Engineer: The target is a sequestosome-1-like protein from Mytilus, possibly a single domain of it: MSLTVKAFLVKKGEEKREIRRFSVPADVSTSFSHLQEKILETYPSLKQGNFNLFWTDPDGDQIAFSTDKELTEALGFVENGVFKIKIKETKREDCEQEK

The starting nanobody, numbered sequentially along the chain: QVQLVESGGGLVQAGDSLRLSCAASGRSLDSFIIAWFRQAPGKEREFVAAINVLLDRTYYADSVRGRFTISKDNAKNTVNLRMNSLKSEDTAIYYCAAIAPFALRRAIKSGTDAYWGQGTQVTVSS

The two are predicted to dock like this:
């Protein structure tokens, strides 16, 4: 038994989203670190630590999550076996601050 | 690959108490909601109670709220259902289920997307 994840990657400065699906086994579905690993495998352009994850609650709000408990909370709202998440790439270091 | 074994069923009198236990063999249950369902003859399987250990939350059907208590025994790694003030309408086969959090709504509605035990009979005579 597995969870289907539908991920929407929005890169900075781009209007179009890169949408991909992948599966997560049920016995690791509450592991945030496992989800991060699957995202990095699915989107090779992403680097660990350079993106944030969000889900949309019933009120229409985008809710950030970054822990097992927050992920587990989000999964309780899944109704059709598809967990939809938004991936927002974070800003890399400023050129003025970097070598 | 979750194998569940229920125990504690039997024949009791109305007003009695009974404790059911659900034990897992195989993989860890930490990622699952552990739930009890029941099915009386000629009726559809219905939700009774569930526990989400990770979120420290319990859930009860209205028909058992206040009479039944679900809990986890960490020492024995079992999930227990204490049934107090039993009534003849509680007579059923009781099933333990392991449900991924993302599948809870479908498991309650249709019994799909869950790992099921074989069931234990509870009979309440009056």
């Amino acid at each position: 038994m597995s969870l289907t994840v539908k991920a929407f990657l929005v890169k900075k400065g781009e209007e179009k989203r890169e949408i991909r699906r992948f599966s997560v086994p049920a016995d690791v579905s509450t592991s945030f670190s496992h989800l991060q690993e699957k995202i990095l495998e699915t989107y090779p352009s992403l680097k660990q630590g350079n993106f944030n994850l969000f889900w949309t609650d019933p009120d229409g709000d985008q809710i950030a999550f970054s822990t097992d408990k927050e992920l587990t909370e989000a999964l309780g709202f899944v109704e059709n076996g598809v967990f939809k998440i938004k991936i927002k790439e974070t800003k890399r270091e400023d050129c003025e601050q970097e070598k | 690959q979750v194998q569940l074994v229920e125990s504690g069923g039997g024949l009791v009198q109305a007003g009695d108490s009974l404790r059911l236990s659900c034990a897992a063999s195989g993989r860890s249950l930490d990622s699952f909601i552990i739930a009890w369902f029941r099915q009386a003859p000629g009726k559809e399987r219905e939700f009774v109670a569930a526990i989400n250990v990770l979120l420290d939350r319990t859930y009860y059907a209205d028909s058992v709220r206040g009479r039944f208590t679900i809990s986890k025994d960490n020492a024995k790694n079992t999930v227990n259902l204490r049934m107090n003030s039993l009534k003849s309408e509680d007579t059923a086969i009781y099933y333990c289920a392991a449900i991924a959090p993302f599948a809870l709504r479908r498991a309650i509605k249709s019994g799909t997307d869950a790992y099921w035990g074989q069931g234990t009979q509870v009979t309440v005579s009056s």

Analyst: Every structure and binding effect here is a computational prediction, with nothing measured in a laboratory.

Engineer: In the binder's CDR1, Ser31 hydrogen-bonds to the backbone of target Asp27. What does S31Q do?

Analyst: Predicted binding is essentially unchanged, so the starting design remains the current lead. Glutamine gives up the hydrogen bond and only brushes target Asp27, Val28 and Thr30, which suggests the bond is dispensable.

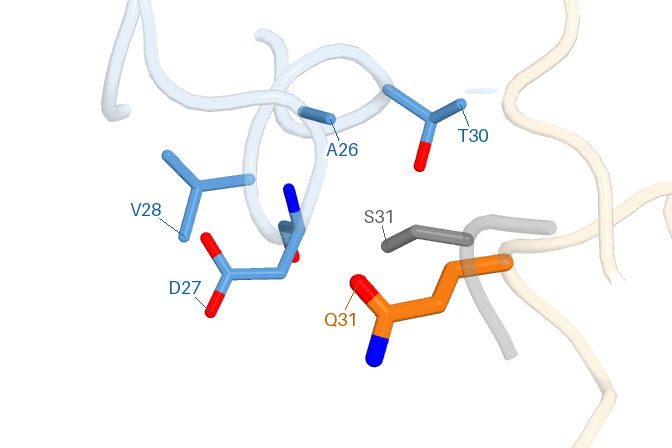
S31Q near target Ala26, Asp27, Val28 and Thr30, with the old side chain gray, the new one orange and target residues blue. Throughout, dashed lines are the polar contacts of just the one model drawn; the description keeps to bonds found in a majority of the models.

Engineer: What about S31I, replacing that same serine?

Analyst: This variant is a better predicted binder and becomes the current lead. Ile31 rests against target Asp27. A branched hydrocarbon side chain probably covers this loop more snugly than small serine or flexible, polar glutamine.

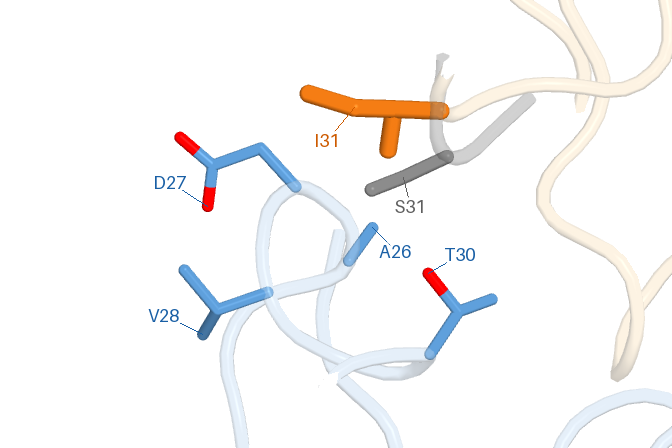
S31I with target Ala26, Asp27, Val28 and Thr30.

Engineer: Binder Arg106, in CDR3, grazes target Glu79. How does R106Q fare?

Analyst: It is level by the score and is not kept. Gln106 has no lasting contact with the target, so the arginine's glancing approach to the acid seems to be worth little.

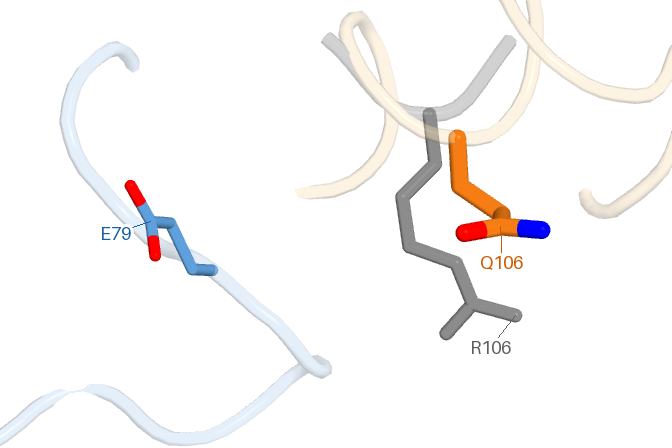
R106Q with target Glu79.

Engineer: Next is A100P+A103K+R105G in CDR3. Both alanines lightly touch target Met1, and Ala100 also brushes target Ala26. Arg105 forms a salt bridge with target Glu79 and a hydrogen bond to the Gly76 backbone.

Analyst: The combination is predicted to weaken binding greatly and is dropped. Pro100 lies against target Met1 and Ala26, but Lys103 and Gly105 make no stable contact, and binder Phe102 loses target Met1. Removing the arginine's interactions is a plausible cause, though proline and glycine could also reshape the loop.

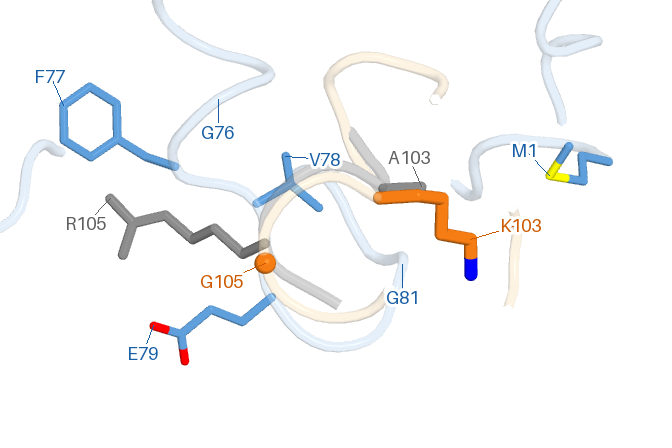
R105G and A103K with target Met1, Gly76, Phe77, Val78, Glu79 and Gly81.

Engineer: And A103L+D113Y? In CDR3, Ala103 skims target Met1, while Asp113 sits against it.

Analyst: The variant is expected to be a stronger binder, and both substitutions enter the current lead. Leu103 still only skims target Met1, and Tyr113 has no consistent contact. Elsewhere, binder Arg27 gains a salt bridge, a backbone hydrogen bond and close packing with target Asp27. Binder Arg105 loses its salt bridge to target Glu79, and binder Tyr115 leaves target Met1. The benefit may be indirect, since neither new side chain's contacts explain it.

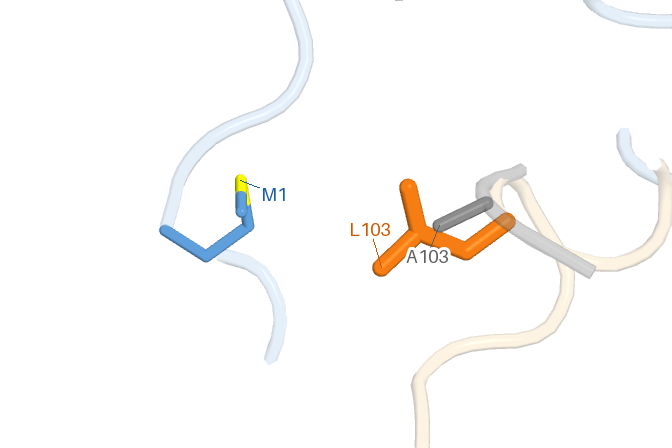
A103L with target Met1.

Engineer: What about N52L+R106Q+I108T? Asn52, in CDR2, just reaches target Thr72. The other two, in CDR3, have no regular target contact in the current lead.

Analyst: It is superior by the score, and all three carry forward. Leu52 settles against Thr72 on the target's helix, while Gln106 and Thr108 stay out of contact. Leucine meeting the threonine's methyl group is a reasonable explanation, especially as R106Q alone is neutral in an earlier design, but a contribution from I108T remains possible.

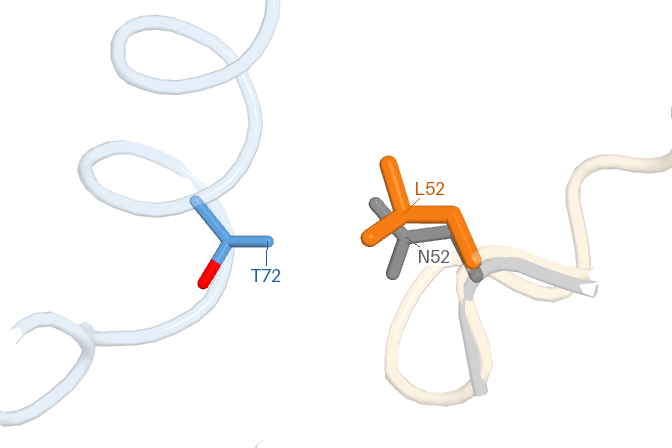
N52L with target Thr72.

Engineer: Now L54I+F102G. Binder Leu54 lies along target Asp68, Lys69 and Thr72. Binder Phe102 nestles among target Met1, Ser2, Leu3, Ala26, Ser29, Leu75 and Val78.

Analyst: This is a far poorer predicted binder, so the current lead stands. The nanobody shifts: Ile54 meets target Glu73, and Gly102 makes backbone hydrogen bonds with target Leu75 and Gly81. Binder Leu52 and Leu55 move onto target Gly76, while the Arg27 salt bridge and Ile31 packing at target Asp27 disappear. Losing an aromatic ring from a largely hydrophobic patch is the likeliest cause, although L54I may add to it.

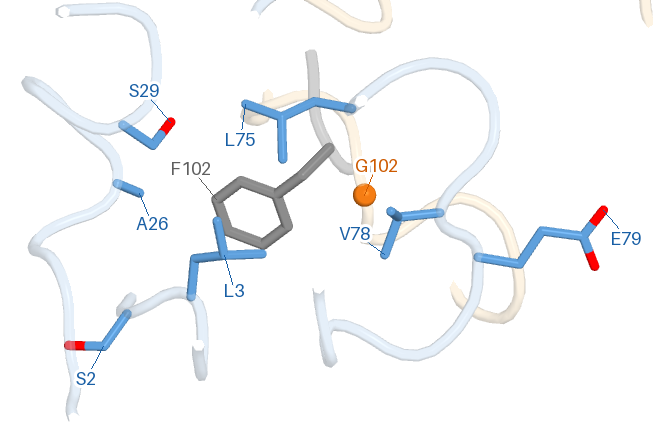
F102G with target Ser2, Leu3, Ala26, Ser29, Leu75, Val78 and Glu79.

Engineer: In CDR2, Leu52 contacts target Thr72 and Arg57 forms a salt bridge with target Glu73. What happens with L52S+R57Y?

Analyst: The pair is expected to hurt badly and is set aside. Neither new residue keeps a hold on the target. Binder Arg27 also loses its salt bridge, and Ile31 its packing, with target Asp27. Serine is probably too small to replace leucine, but this variant cannot separate that from the loss of Arg57.

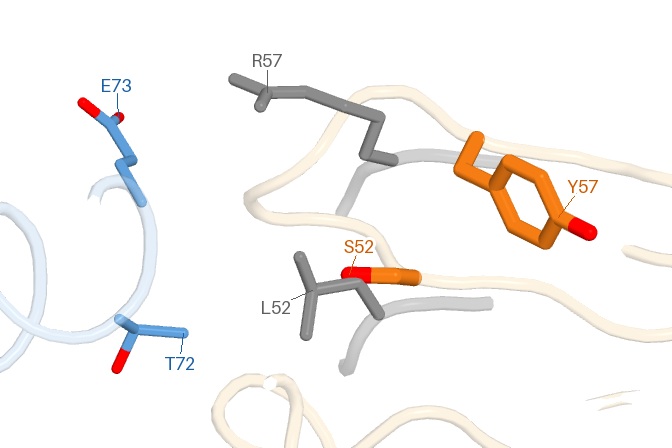
L52S and R57Y with target Thr72 and Glu73.

Engineer: Consider L55Y+R105M+Q106K. Binder Leu55 rests on target Lys69, Thr72 and Glu73, Arg105 leans on target Glu79, and Gln106 has no fixed partner.

Analyst: It is far inferior by the score and is not adopted. Tyr55 contacts target Glu73 and hydrogen-bonds to its backbone, Met105 only grazes target Glu79, and Lys106 finds no partner. The binder repositions, losing the salt bridge to target Asp27 and Leu52's contact with target Thr72. Tyrosine may be too bulky against the helix, or methionine may lack a useful charge near Glu79.

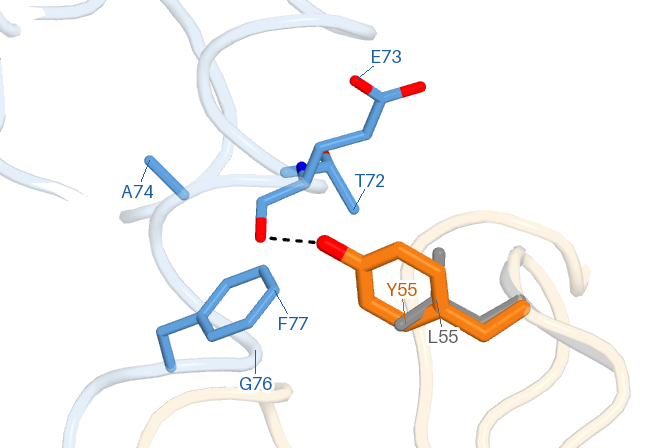
L55Y with target Thr72, Glu73, Ala74, Gly76 and Phe77, the old binder laid onto the new pose.

Engineer: Binder Leu104, in CDR3, covers target Gly76. What does L104F do?

Analyst: It makes little predicted difference, and leucine stays. Phe104 covers the same glycine. With no side chain of its own, that target residue presumably leaves an open surface that either hydrophobic group can occupy.

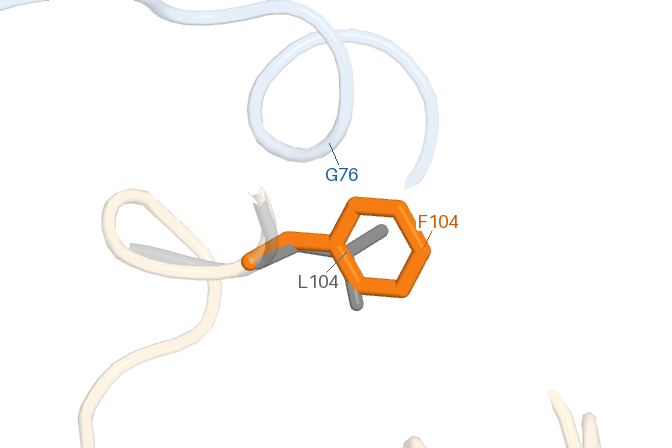
L104F with target Gly76.

Engineer: How about R57Y+Q106S? Binder Arg57 pairs with target Glu73, and Gln106 is off the interface.

Analyst: Predicted binding holds about steady, and the current lead is retained. Tyr57 lies against target Glu73 and hydrogen-bonds to it, apparently standing in for the salt bridge, while Ser106 remains unengaged. That points toward L52S as the trouble in L52S+R57Y, or toward tyrosine needing Leu52 nearby.

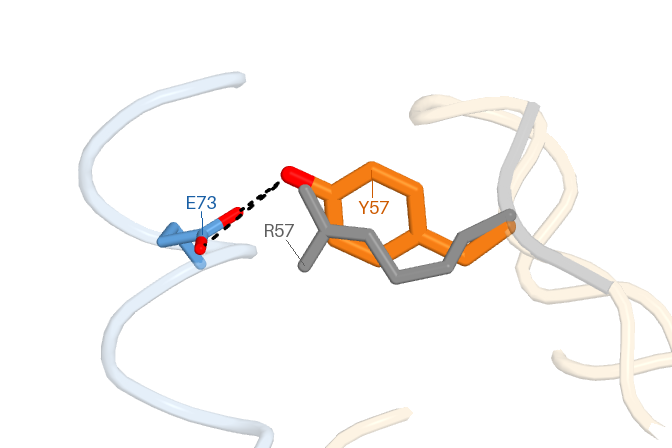
R57Y with target Glu73.

Engineer: Next comes L103D+L104R. In the current lead, these CDR3 leucines sit against target Met1 and Gly76, respectively.

Analyst: The variant is expected to be a much weaker binder and is discarded. No reliable binding arrangement emerges, so its contacts cannot be read. Charged groups probably suit these nonpolar contacts poorly because they are costly to strip of water, though either substitution could dominate.

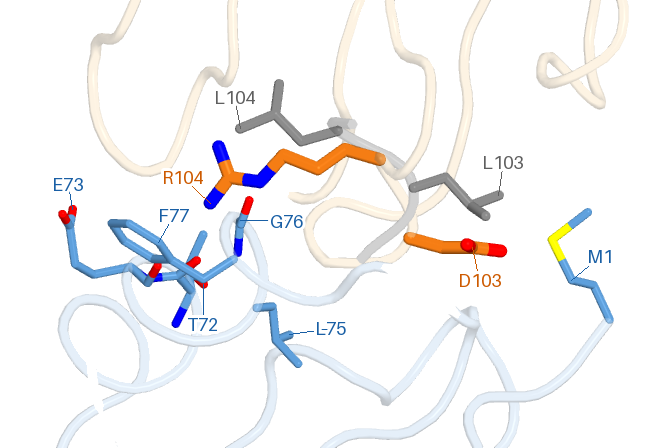
L103D and L104R laid onto the earlier design's pose, with target Met1, Thr72, Glu73, Leu75, Gly76 and Phe77.

Engineer: Binder Gly111, further along CDR3, has no persistent target contact. What about G111E?

Analyst: It is neutral by the score and is not carried forward. Glu111 also stays clear of the target, which probably explains why the added size and charge are tolerated.

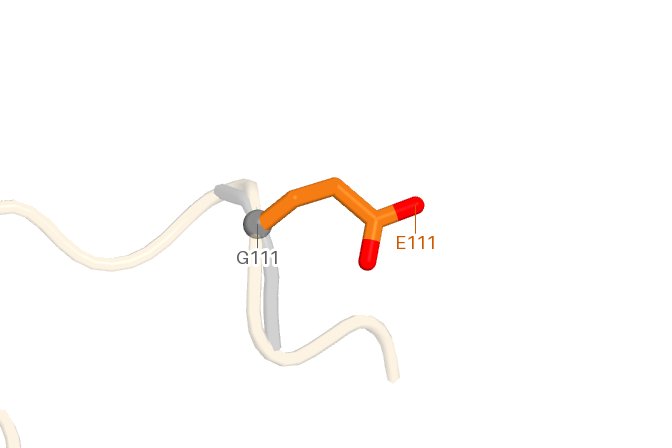
G111E, with no target residue close enough to be drawn.

Engineer: What of R27N+L52Q? Binder Arg27 holds target Asp27 through a salt bridge, a backbone hydrogen bond and packing. Binder Leu52 adjoins target Thr72.

Analyst: This is a poorer predicted binder, so the current lead stays. Asn27 makes only faint contact with target Asp27, though binder Gln1 picks up a backbone hydrogen bond to that residue. Gln52 still lies against target Thr72. The lost charge pair is the more obvious explanation, but greater polarity at binder position 52 could also cost something.

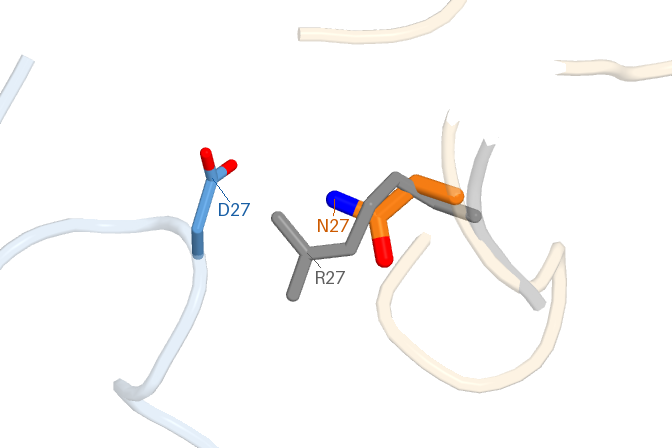
R27N with target Asp27.

Engineer: Binder Leu54 spans target Asp68, Lys69 and Thr72. How does L54Q compare?

Analyst: The two are about equal in predicted binding, and leucine is kept. Gln54 preserves those contacts and adds a hydrogen bond to target Thr72. This stretch of helix is polar, so the new bond may offset the loss of hydrophobic surface.

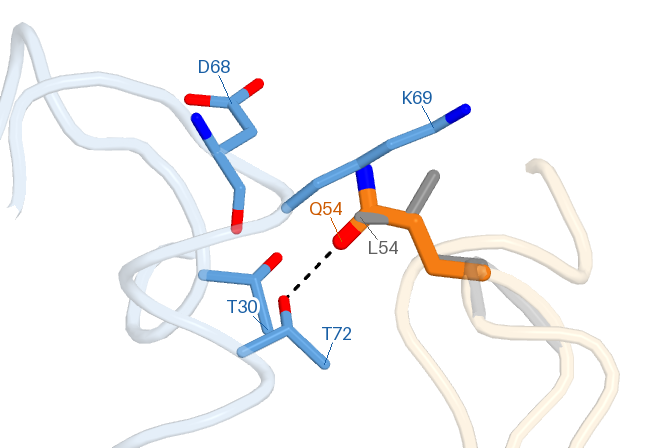
L54Q with target Thr30, Asp68, Lys69 and Thr72.

Engineer: And P101T+L104M? In CDR3, Pro101 touches target Thr30 and Thr72, while Leu104 lies over target Gly76.

Analyst: Together they are predicted to weaken binding sharply, and neither is kept. The variant has no trustworthy placement on the target. Since binder position 104 accepts phenylalanine and methionine is also hydrophobic, suspicion falls mainly on losing the proline.

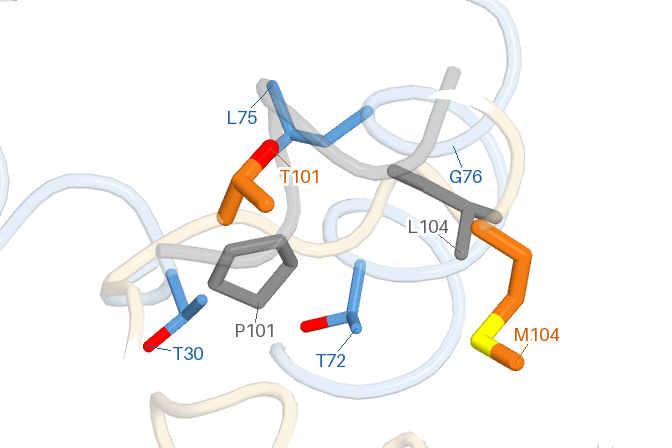
P101T and L104M laid onto the earlier design's pose, with target Thr30, Thr72, Leu75 and Gly76.

Engineer: What about P101H+L104F+R105S? Those binder positions contact target Thr30 and Thr72, Gly76, and Glu79, respectively.

Analyst: It is far inferior by the score, leaving the current lead in place. How it would sit on the target is uncertain. L104F is neutral alone, so replacing Pro101, Arg105 or both is the more likely cause.

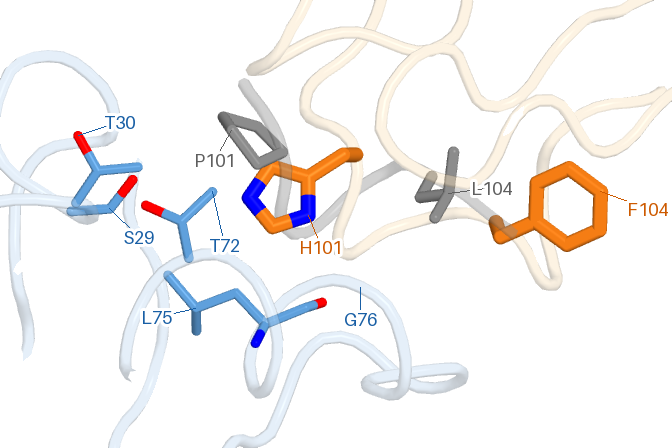
P101H and L104F with target Ser29, Thr30, Thr72, Leu75 and Gly76.

Engineer: And P101S alone, changing the proline that sits against target Thr30 and Thr72?

Analyst: It is expected to hurt greatly and is not kept. Again no dependable bound arrangement appears, and here a single substitution is responsible. Proline's ring probably fits against the two threonines while stiffening CDR3 to present its neighbor Phe102. Serine, threonine and histidine all lack that backbone constraint.

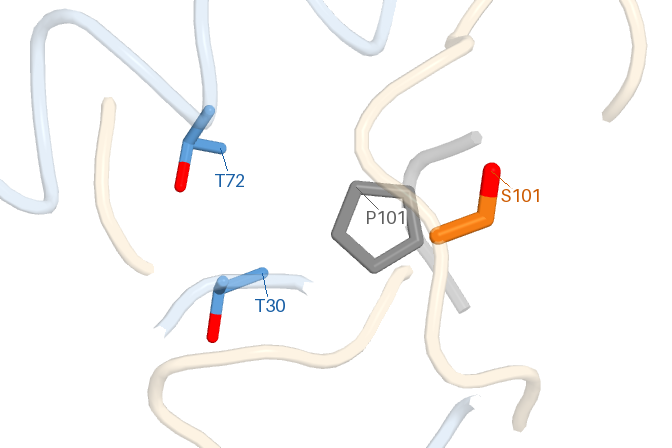
P101S laid onto the earlier design's pose, with target Thr30 and Thr72.

Engineer: Which design comes out best overall?

Analyst: The one carrying S31I+N52L+A103L+R106Q+I108T+D113Y. It is a far better predicted binder than the start, and its interface is modelled with confidence: QVQLVESGGGLVQAGDSLRLSCAASGRSLDIFIIAWFRQAPGKEREFVAAILVLLDRTYYADSVRGRFTISKDNAKNTVNLRMNSLKSEDTAIYYCAAIAPFLLRQATKSGTYAYWGQGTQVTVSS

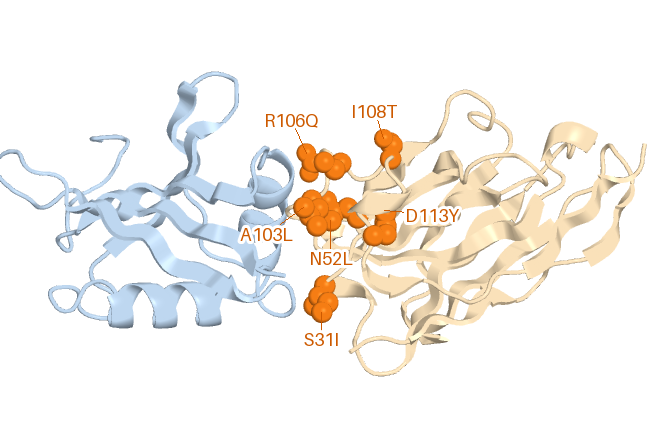
The whole final complex, with the target pale blue, the binder pale orange and side chains that differ from the start as orange spheres.

Engineer: What does this target want from a binder?

Analyst: The predictions favor a largely hydrophobic CDR3, with rigid Pro101 against target Thr30 and Thr72, and aromatic Phe102 in the patch around target Leu3, Ala26, Leu75 and Val78. Beside them, they favor leucine at binder position 103 over target Met1, and leucine or phenylalanine at 104 over target Gly76.

Along the target's helix, they favor binder Leu52 and Leu55 at Thr72, with leucine or glutamine at 54. Binder position 57 can meet target Glu73 with arginine or tyrosine. At the target's acidic loops, the preference is for binder Arg27 and Ile31 at Asp27, and Arg105 at Glu79. Binder positions 106 and 111 appear tolerant.

The clearest thing to avoid is replacing binder Pro101. The predictions also disfavor stripping the ring from Phe102, putting charges at 103 and 104, shrinking Leu52, enlarging Leu55, or removing Arg27 or Arg105, though those cautions rest on combined substitutions.